The target is a bacterial Co-chaperone DjlA N-terminal domain-containing protein.

Target sequence: MLDVLDREDRLQLMRFVCSFAWADLEVSDNERDFIVKMVDRLELDDSERAQVAEWLEVPPRADEVDPTDIPREHRELFLDAARAMILSDGDIDEVEAENLILFDQLLR

Starting nanobody (VHH), numbered sequentially along the chain: QLQLVESGGGLVQAGGSLRLSCTASGSAKYMGWFRQGPGKEREFVAYIAVSTGFTYYADSVKGRFTISRDNAKNTLYLQMNSLKSEDTAVYYCAAITENGGFKIVWGKGTRVTVSS

The predicted pose of the binder on its target:
């Protein structure tokens, strides 16, 4: 239920998802497609869309992605989005899988 | 351990509808559908996370297919409407298991053939 996210949370979701997509140092075409569609579903404004486009070219900085900054009430939704992106690729990268497990454990 | 069994495939005319089912032998909270057409790689169709209700669809099926879950029956559904010949494929149920590491468990598949 993406409509429960406020504007700041929506941008945080996209930062998390982009960082996750970059786990193997490249963003697949399927992952890029997922991210673009999420931008539309979240109804991001022009400046927010520009930020996501930058993250698709250059990964979010390590100091910008702190799993504990994810709003506690939305953590399961963030993980579900990452799971959906990974599953949509159909060919799961081992690094992405390990990161998903670690984030799930960390964010409990 | 976790096993997935698909059913509901068959022959249908273009424009028609089918509902696929996937019964899981155990708890599976993160499930989806994939398909593999003749001579093609397996491709993603739809995903649902049961706890949050989050869903995601491939562009090729959005608006025509609906993924849903009956938690009491541990059963995943794919309602397929407005079927087209390009929807012809073997449809696979998939689940993410996080016991002992992240991995995808696949079903055996159910064949859907859309005739013109």
């Amino acid at each position: 239920m993406l409509d429960v996210l406020d504007r700041e949370d929506r941008l945080q979701l996209m930062r998390f998802v982009c960082s996750f997509a970059w786990a193997d140092l490249e963003v697949s075409d399927n992952e890029r497609d997922f991210i673009v569609k999420m931008v539309d579903r979240l109804e991001l404004d022009d400046s927010e869309r520009a930020q996501v486009a930058e993250w698709l070219e250059v990964p979010p900085r390590a100091d910008e992605v702190d799993p504990t900054d994810i709003p506690r009430e939305h953590r399961e939704l963030f993980l579900d989005a990452a799971r959906a992106m990974i599953l949509s690729d159909g060919d799961i990268d081992e690094v992405e899988a390990e990161n998903l497990i670690l984030f799930d454990q960390l964010l409990r | 351990q976790l096993q997935l069994v698909e059913s509901g495939g068959g022959l249908v005319q273009a424009g028609g509808s089918l509902r696929l089912s996937c019964t899981a032998s155990g708890s599976a909270k993160y499930m989806g559908w994939f398909r593999q057409g003749p001579g093609k790689e397996r491709e993603f169709v739809a995903y649902i996370a049961v706890s949050t209700g989050f869903t995601y669809y491939a562009d090729s099926v959005k608006g025509r297919f609906t993924i849903s879950r009956d938690n009491a029956k541990n059963t995943l559904y794919l309602q397929m409407n407005s079927l087209k010949s390009e929807d012809t494929a073997v449809y696979y149920c998939a689940a993410i298991t996080e016991n002992g590491g992240f991995k995808i468990v696949w079903g055996k598949g159910t064949r859907v053939t859309v005739s013109s």

All structures and binding changes described here are computed by a model that assesses each variant's interface, rather than measured.

For the binder mutation G32I, the predicted binding outlook is negative relative to the starting design. G32 only grazes the target's L87, and with isoleucine there the binder cannot be placed reliably. The site may lack room for a branched side chain, or the backbone may need glycine's flexibility.

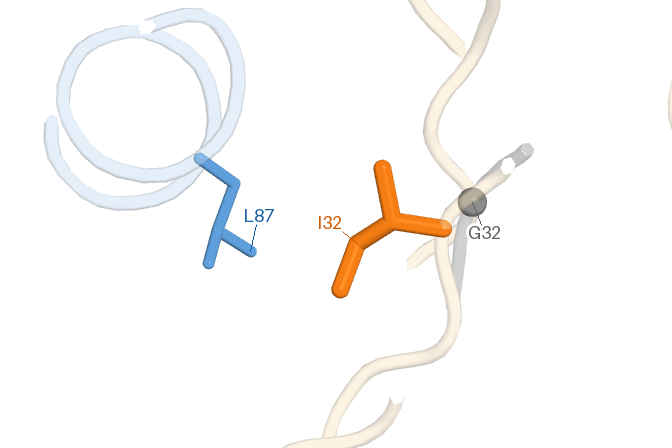
G32I beside target L87, with the old side chain in gray, the new one in orange and the target's residues in blue. Throughout, dashed lines are the polar contacts of just the one model drawn; the text follows the consensus of the predictions, so the two can differ.

F54M is expected to weaken binding. The binder's F54 lies against target L2, M38, L77, D80, A81 and A84, a largely nonpolar patch, whereas the methionine variant has no well-defined binding mode. Methionine is also hydrophobic, but its flexible chain probably fills this patch less well than a rigid ring.

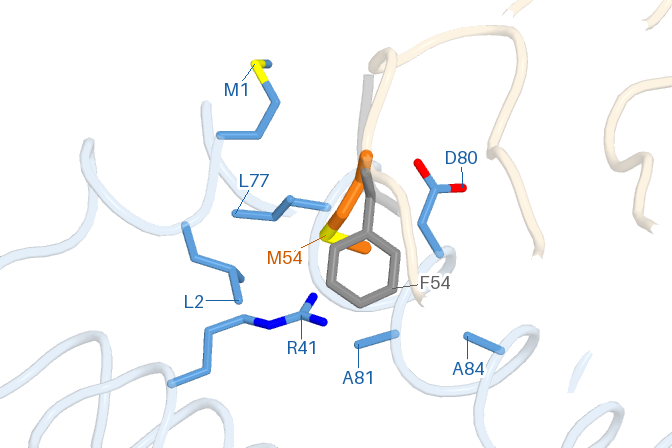
F54M with target M1, L2, R41, L77, D80, A81 and A84.

The T52A form of the binder is predicted to grip the target less tightly. T52 rests against target E76, L77 and D80 and forms a hydrogen bond to D80. The variant's placement is uncertain, but alanine has no hydroxyl to offer this acidic stretch of helix, which may explain the loss.

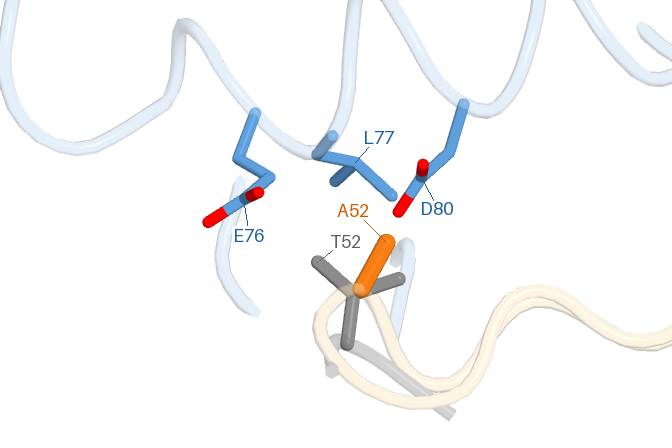
T52A overlaid on the earlier design's pose, with target E76, L77 and D80.

F54I is computed to be unfavorable for binding. In place of the ring's broad contact around target M38, L77 and A84, no dependable arrangement emerges. Isoleucine is shorter and branches near the backbone, suggesting again that hydrophobicity alone is insufficient here.

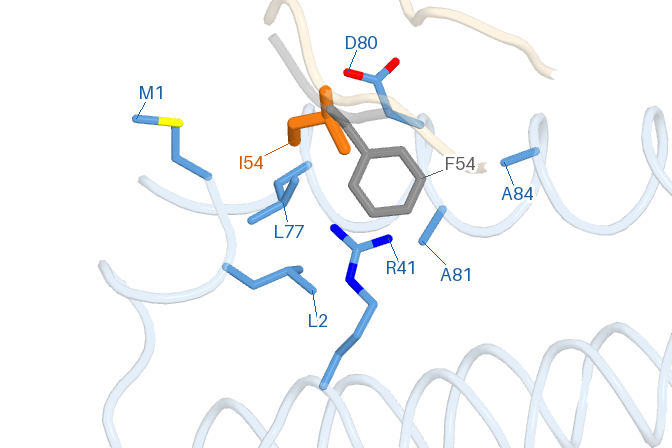
F54I overlaid on the earlier design's pose, with target residues including L2, L77, A81 and A84.

With I96L, the binder is predicted to bind the target more readily. I96 contacts target R83 and L87, while leucine keeps R83 and exchanges L87 for I92. Elsewhere, the binder's Y30 gains a hydrogen bond to target R83, and its F102 loses contact with target I86 and I92. Moving the branch point outward may let the neighboring side chains settle more comfortably. This variant replaces the starting design as the current lead.

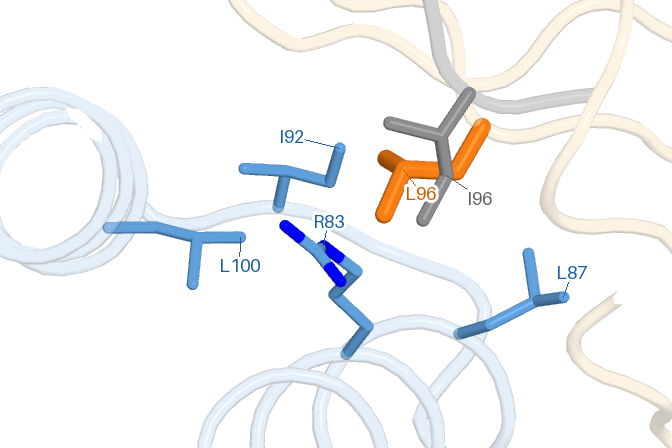
I96L with target R83, L87, I92 and L100.

For F54M/Y56Q, the predicted outlook is strongly negative. In the current lead, F54 meets target M1, L2, M38, A81 and A84, and Y56 meets target F34, K37 and S88. Without the two rings, the binder finds no reliable position. Loss of aromatic packing is a plausible cause, although the share of each mutation is unresolved.

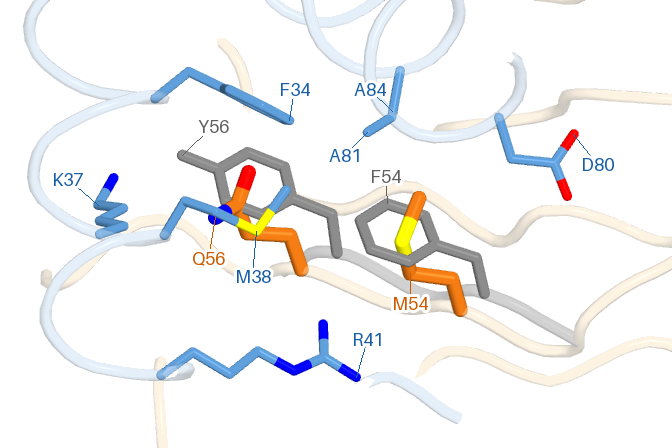
F54M/Y56Q with target F34, K37, M38, R41, D80, A81 and A84.

S51H/F54I is expected to weaken binding greatly. The binder's S51 hydrogen-bonds to target E76 and D80, and its F54 occupies the adjacent nonpolar patch; the variant yields no trustworthy complex. Histidine may be too bulky for serine's role, but F54I is already unfavorable alone in the starting design, so the effect of S51H is unclear.

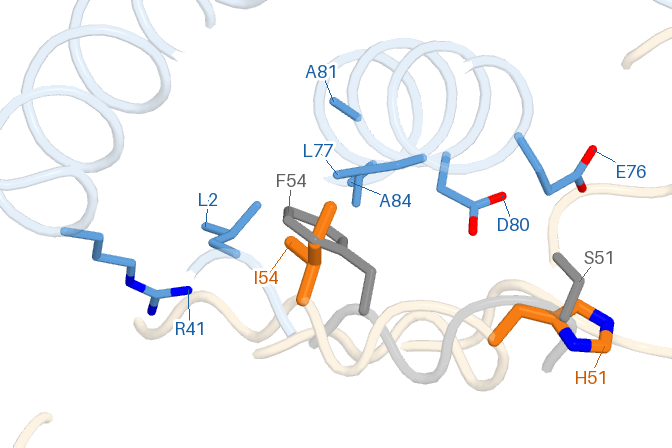
S51H/F54I with target L2, R41, E76, L77, D80, A81 and A84.

The M31E form is predicted to hold the target about as tightly as the current lead. Methionine and glutamate both merely brush target L87, and the binder's L96 gains a contact with that residue. Position 31 seems peripheral enough to tolerate a charge. The mutation is not carried forward.

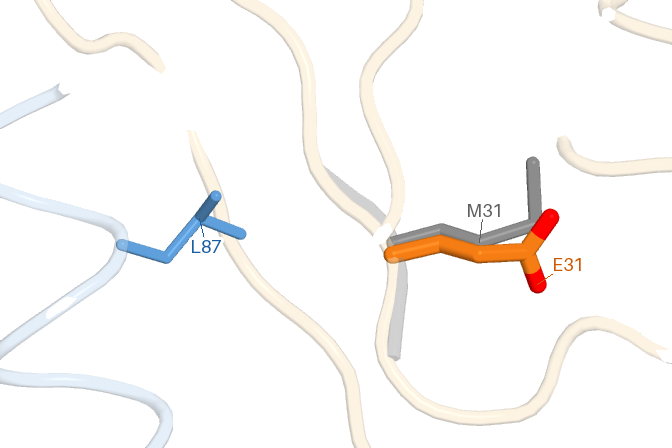
M31E beside target L87.

Y47W/G101Y is computed to be highly unfavorable. The binder's Y47 lies along target R83, A84 and L87, while its G101 scarcely reaches target I101. With both enlarged, the binding mode is undefined. Tryptophan may crowd the target helix, or tyrosine may distort the binder's loop, and the paired change cannot distinguish these possibilities.

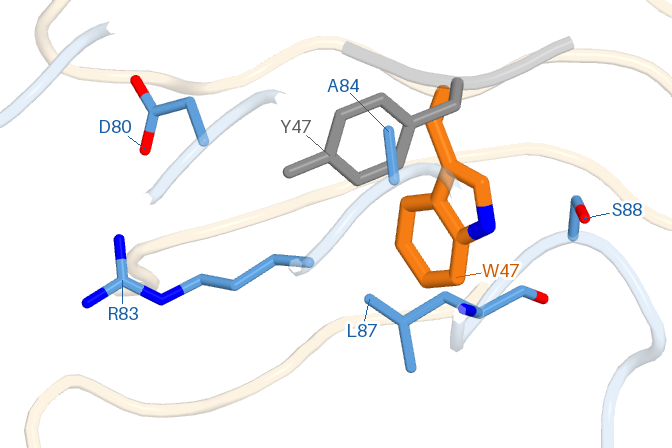
Y47W with target D80, R83, A84, L87 and S88.

Carrying Y30Q/Y56M, the binder is predicted to bind less readily. Q30 still touches target R83 but lacks the hydrogen bond that tyrosine makes. M56 keeps target F34 and K37 and trades S88 for M38, while the binder's W106 gains contact with target G90. The new contacts apparently do not offset the losses, though neither mutation can be singled out.

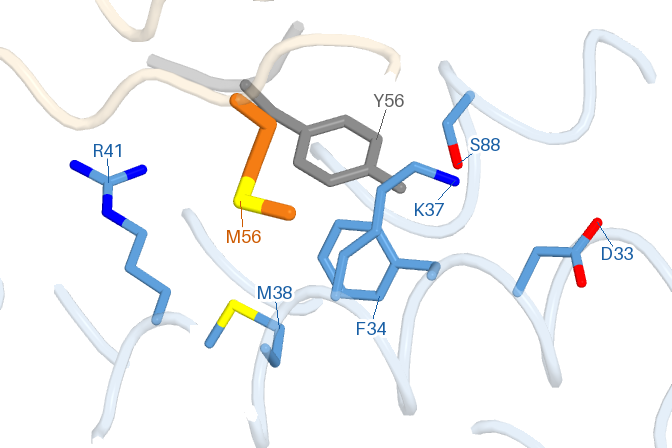
Y56M with target D33, F34, K37, M38, R41 and S88.

The modelled outlook for Y56N is strongly negative. The binder's tyrosine spans target F34, K37 and S88, whereas the asparagine variant cannot be positioned with any certainty. A short polar amide is probably a poor partner for a phenyl ring and the aliphatic stem of a lysine.

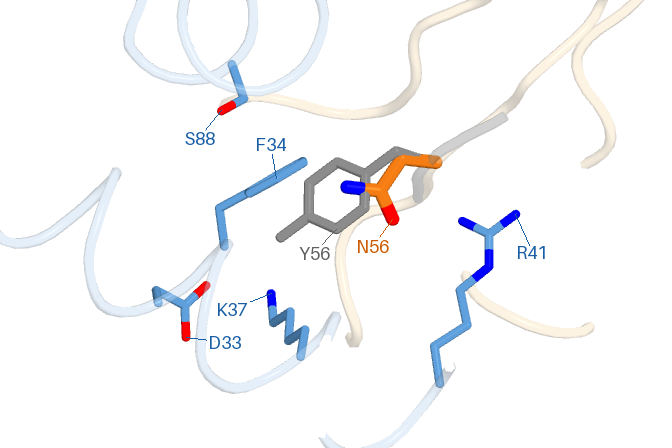
Y56N overlaid on the earlier design's pose, with target D33, F34, K37, R41 and S88.

F54Y is expected to weaken binding sharply. The binder's F54 sits among target M1, L2, M38, A81 and A84, and adding a single hydroxyl leaves no convincing bound structure. This nonpolar pocket presumably offers the hydroxyl too little space or no hydrogen-bonding partner to repay its removal from water.

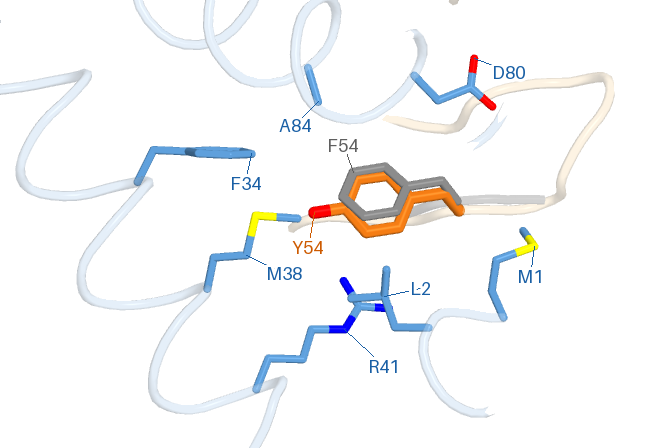
F54Y with target M1, L2, F34, M38, R41, D80 and A84.

The F102V form is predicted to grip the target much more tightly. F102 contacts target A97, L100 and I101; valine retains these and adds I92, although the binder's S51 loses its hydrogen bond to target D80. That a smaller residue reaches more of the patch suggests that a compact side chain nests where the ring fits awkwardly. F102V joins I96L in the current lead.

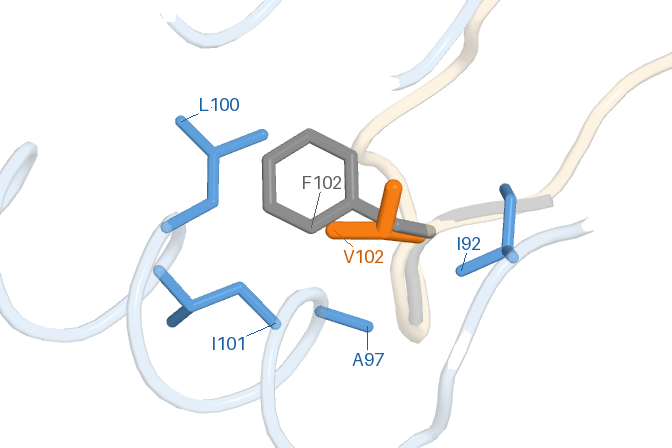
F102V with target I92, A97, L100 and I101.

Y56L is computed to be highly unfavorable. Leucine gives up target F34, K37 and S88 and touches A84 instead. The binder also loses the hydrogen bonds from Y30 to target R83 and from S51 to target E76, as well as F54's contact with target M38. Its F34, I104 and W106 gain contacts with target S88, D91 and G90, respectively. Such scattered changes suggest that the binder shifts once position 56 releases the helix bearing target K37.

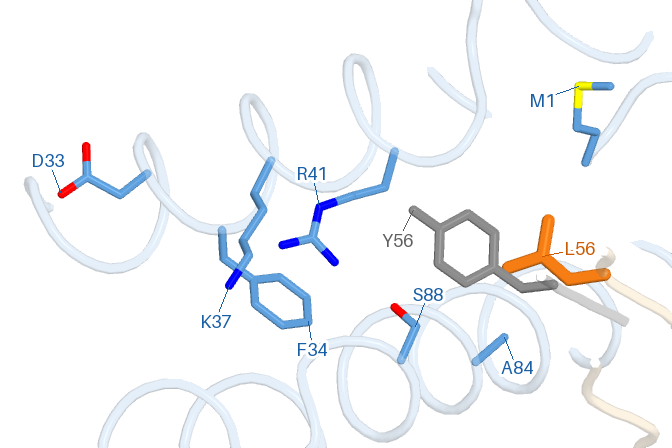
Y56L with target M1, D33, F34, K37, R41, A84 and S88.

With Y56I, the binder is predicted to bind about as before. Isoleucine retains target F34 and K37 and adds M38, while contact with target S88 passes to the binder's F34. The binder loses Y30's hydrogen bond to target R83, D59's salt bridge to target K37 and V102's contact with target I92. A ring thus appears dispensable at position 56 if the replacement is shaped to sit against the same helix. The current lead keeps tyrosine.

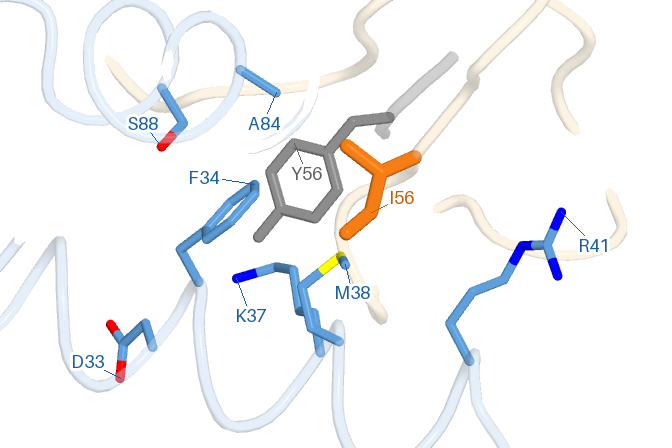
Y56I with target D33, F34, K37, M38, R41, A84 and S88.

For Y47H, the predicted outlook is negative. Histidine keeps target L87 and gains S88, but loses R83 and A84. The binder's Y30 and S51 lose their hydrogen bonds to target R83 and E76, and its Y56 leaves target S88. Its K29 forms a salt bridge with target D104 but also presses against the like-charged R83. The smaller, more polar ring probably covers this helix face less well.

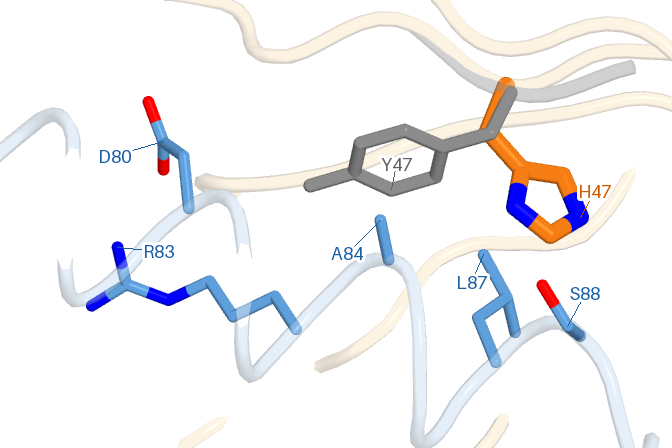
Y47H with target D80, R83, A84, L87 and S88.

T52V is expected to weaken binding. Threonine touches target E76 and hydrogen-bonds to D80; valine lies against target L2, L77 and D80 and makes a backbone-to-backbone hydrogen bond with L2. The binder's Y30 and S51 take up hydrogen bonds to target D80, but S51 loses its bond to target E76, and the binder's F34 and A49 part from target L87 and D80, respectively. Because valine nearly matches threonine in shape, the missing hydroxyl is the likely cause.

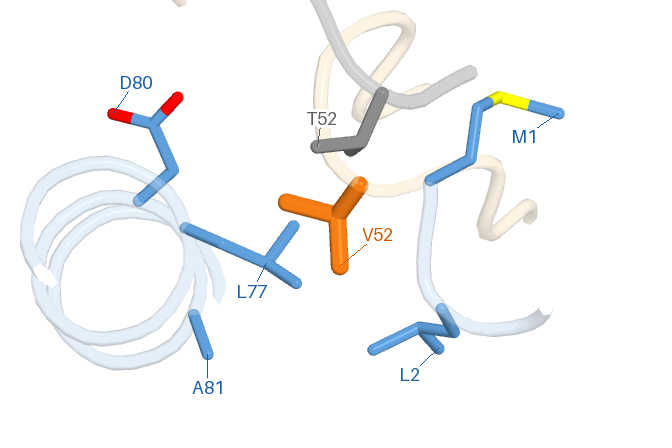
T52V, with the earlier binder overlaid on the new pose, beside target M1, L2, L77, D80 and A81.

The T52A form of the current lead is predicted to hold the target less tightly. Alanine only skims target M1 and D80, losing both the packing against E76 and the hydrogen bond to D80. This agrees with the same mutation in the starting design and supports a role for the hydroxyl.

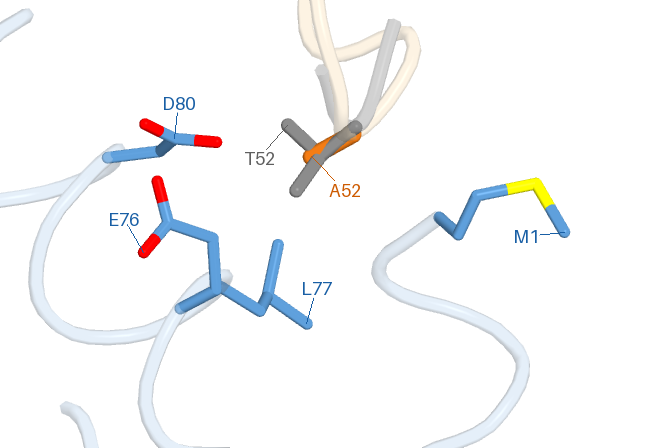
T52A with target M1, E76, L77 and D80.

With Y30G/N99L, the binder is predicted to bind more readily. Glycine gives up tyrosine's packing and hydrogen bond with target R83, and position 99 makes no persistent target contact as either residue. The binder's K29 moves against target R83 despite their like charges, its F34 gains target S88, and its S51 loses the hydrogen bond to target E76. These contacts do not explain the gain, and neither mutation can be credited alone. Both are carried forward.

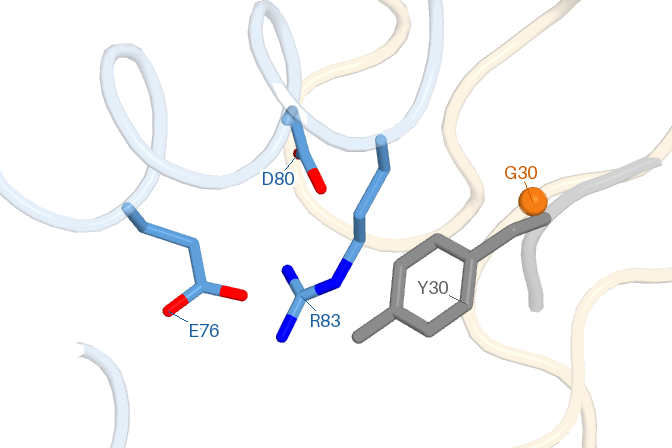
Y30G with target E76, D80 and R83.

The best design of the series is therefore Y30G/I96L/N99L/F102V, which has a confidently modelled interface and is predicted to bind far better than the starting design.

Final sequence: QLQLVESGGGLVQAGGSLRLSCTASGSAKGMGWFRQGPGKEREFVAYIAVSTGFTYYADSVKGRFTISRDNAKNTLYLQMNSLKSEDTAVYYCAALTELGGVKIVWGKGTRVTVSS

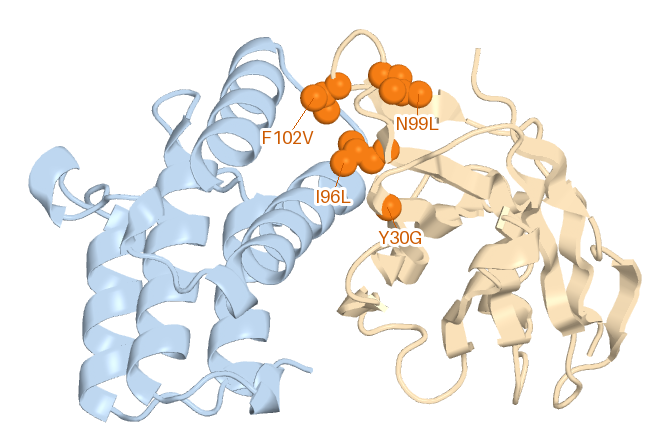
The final complex, with the target in pale blue, the binder in pale orange and the side chains that differ from the start as orange spheres.

Taken together, the predictions favor a binder that covers the target's nonpolar helical surfaces with closely fitted side chains. Binder position 54 is best served by phenylalanine, set among target L2, M38, L77, A81 and A84, and position 47 by tyrosine, along target R83, A84 and L87. Position 56 accepts tyrosine or isoleucine against target F34 and K37. A compact valine is strongly preferred to phenylalanine at 102, facing target I92, A97, L100 and I101, and leucine is preferred to isoleucine at 96, beside target R83.

Among polar contacts, the predictions favor threonine at binder position 52, where it hydrogen-bonds to target D80. The final complex also has salt bridges from binder D59 and E98 to target K37 and R83, although neither position is varied. Glycine at 30 and leucine at 99 are supported only as a pair. The predictions argue against isoleucine at 32, histidine at 47, loss of the hydroxyl at 52, methionine, isoleucine or tyrosine at 54, asparagine or leucine at 56, and enlarging 47 and 101 together.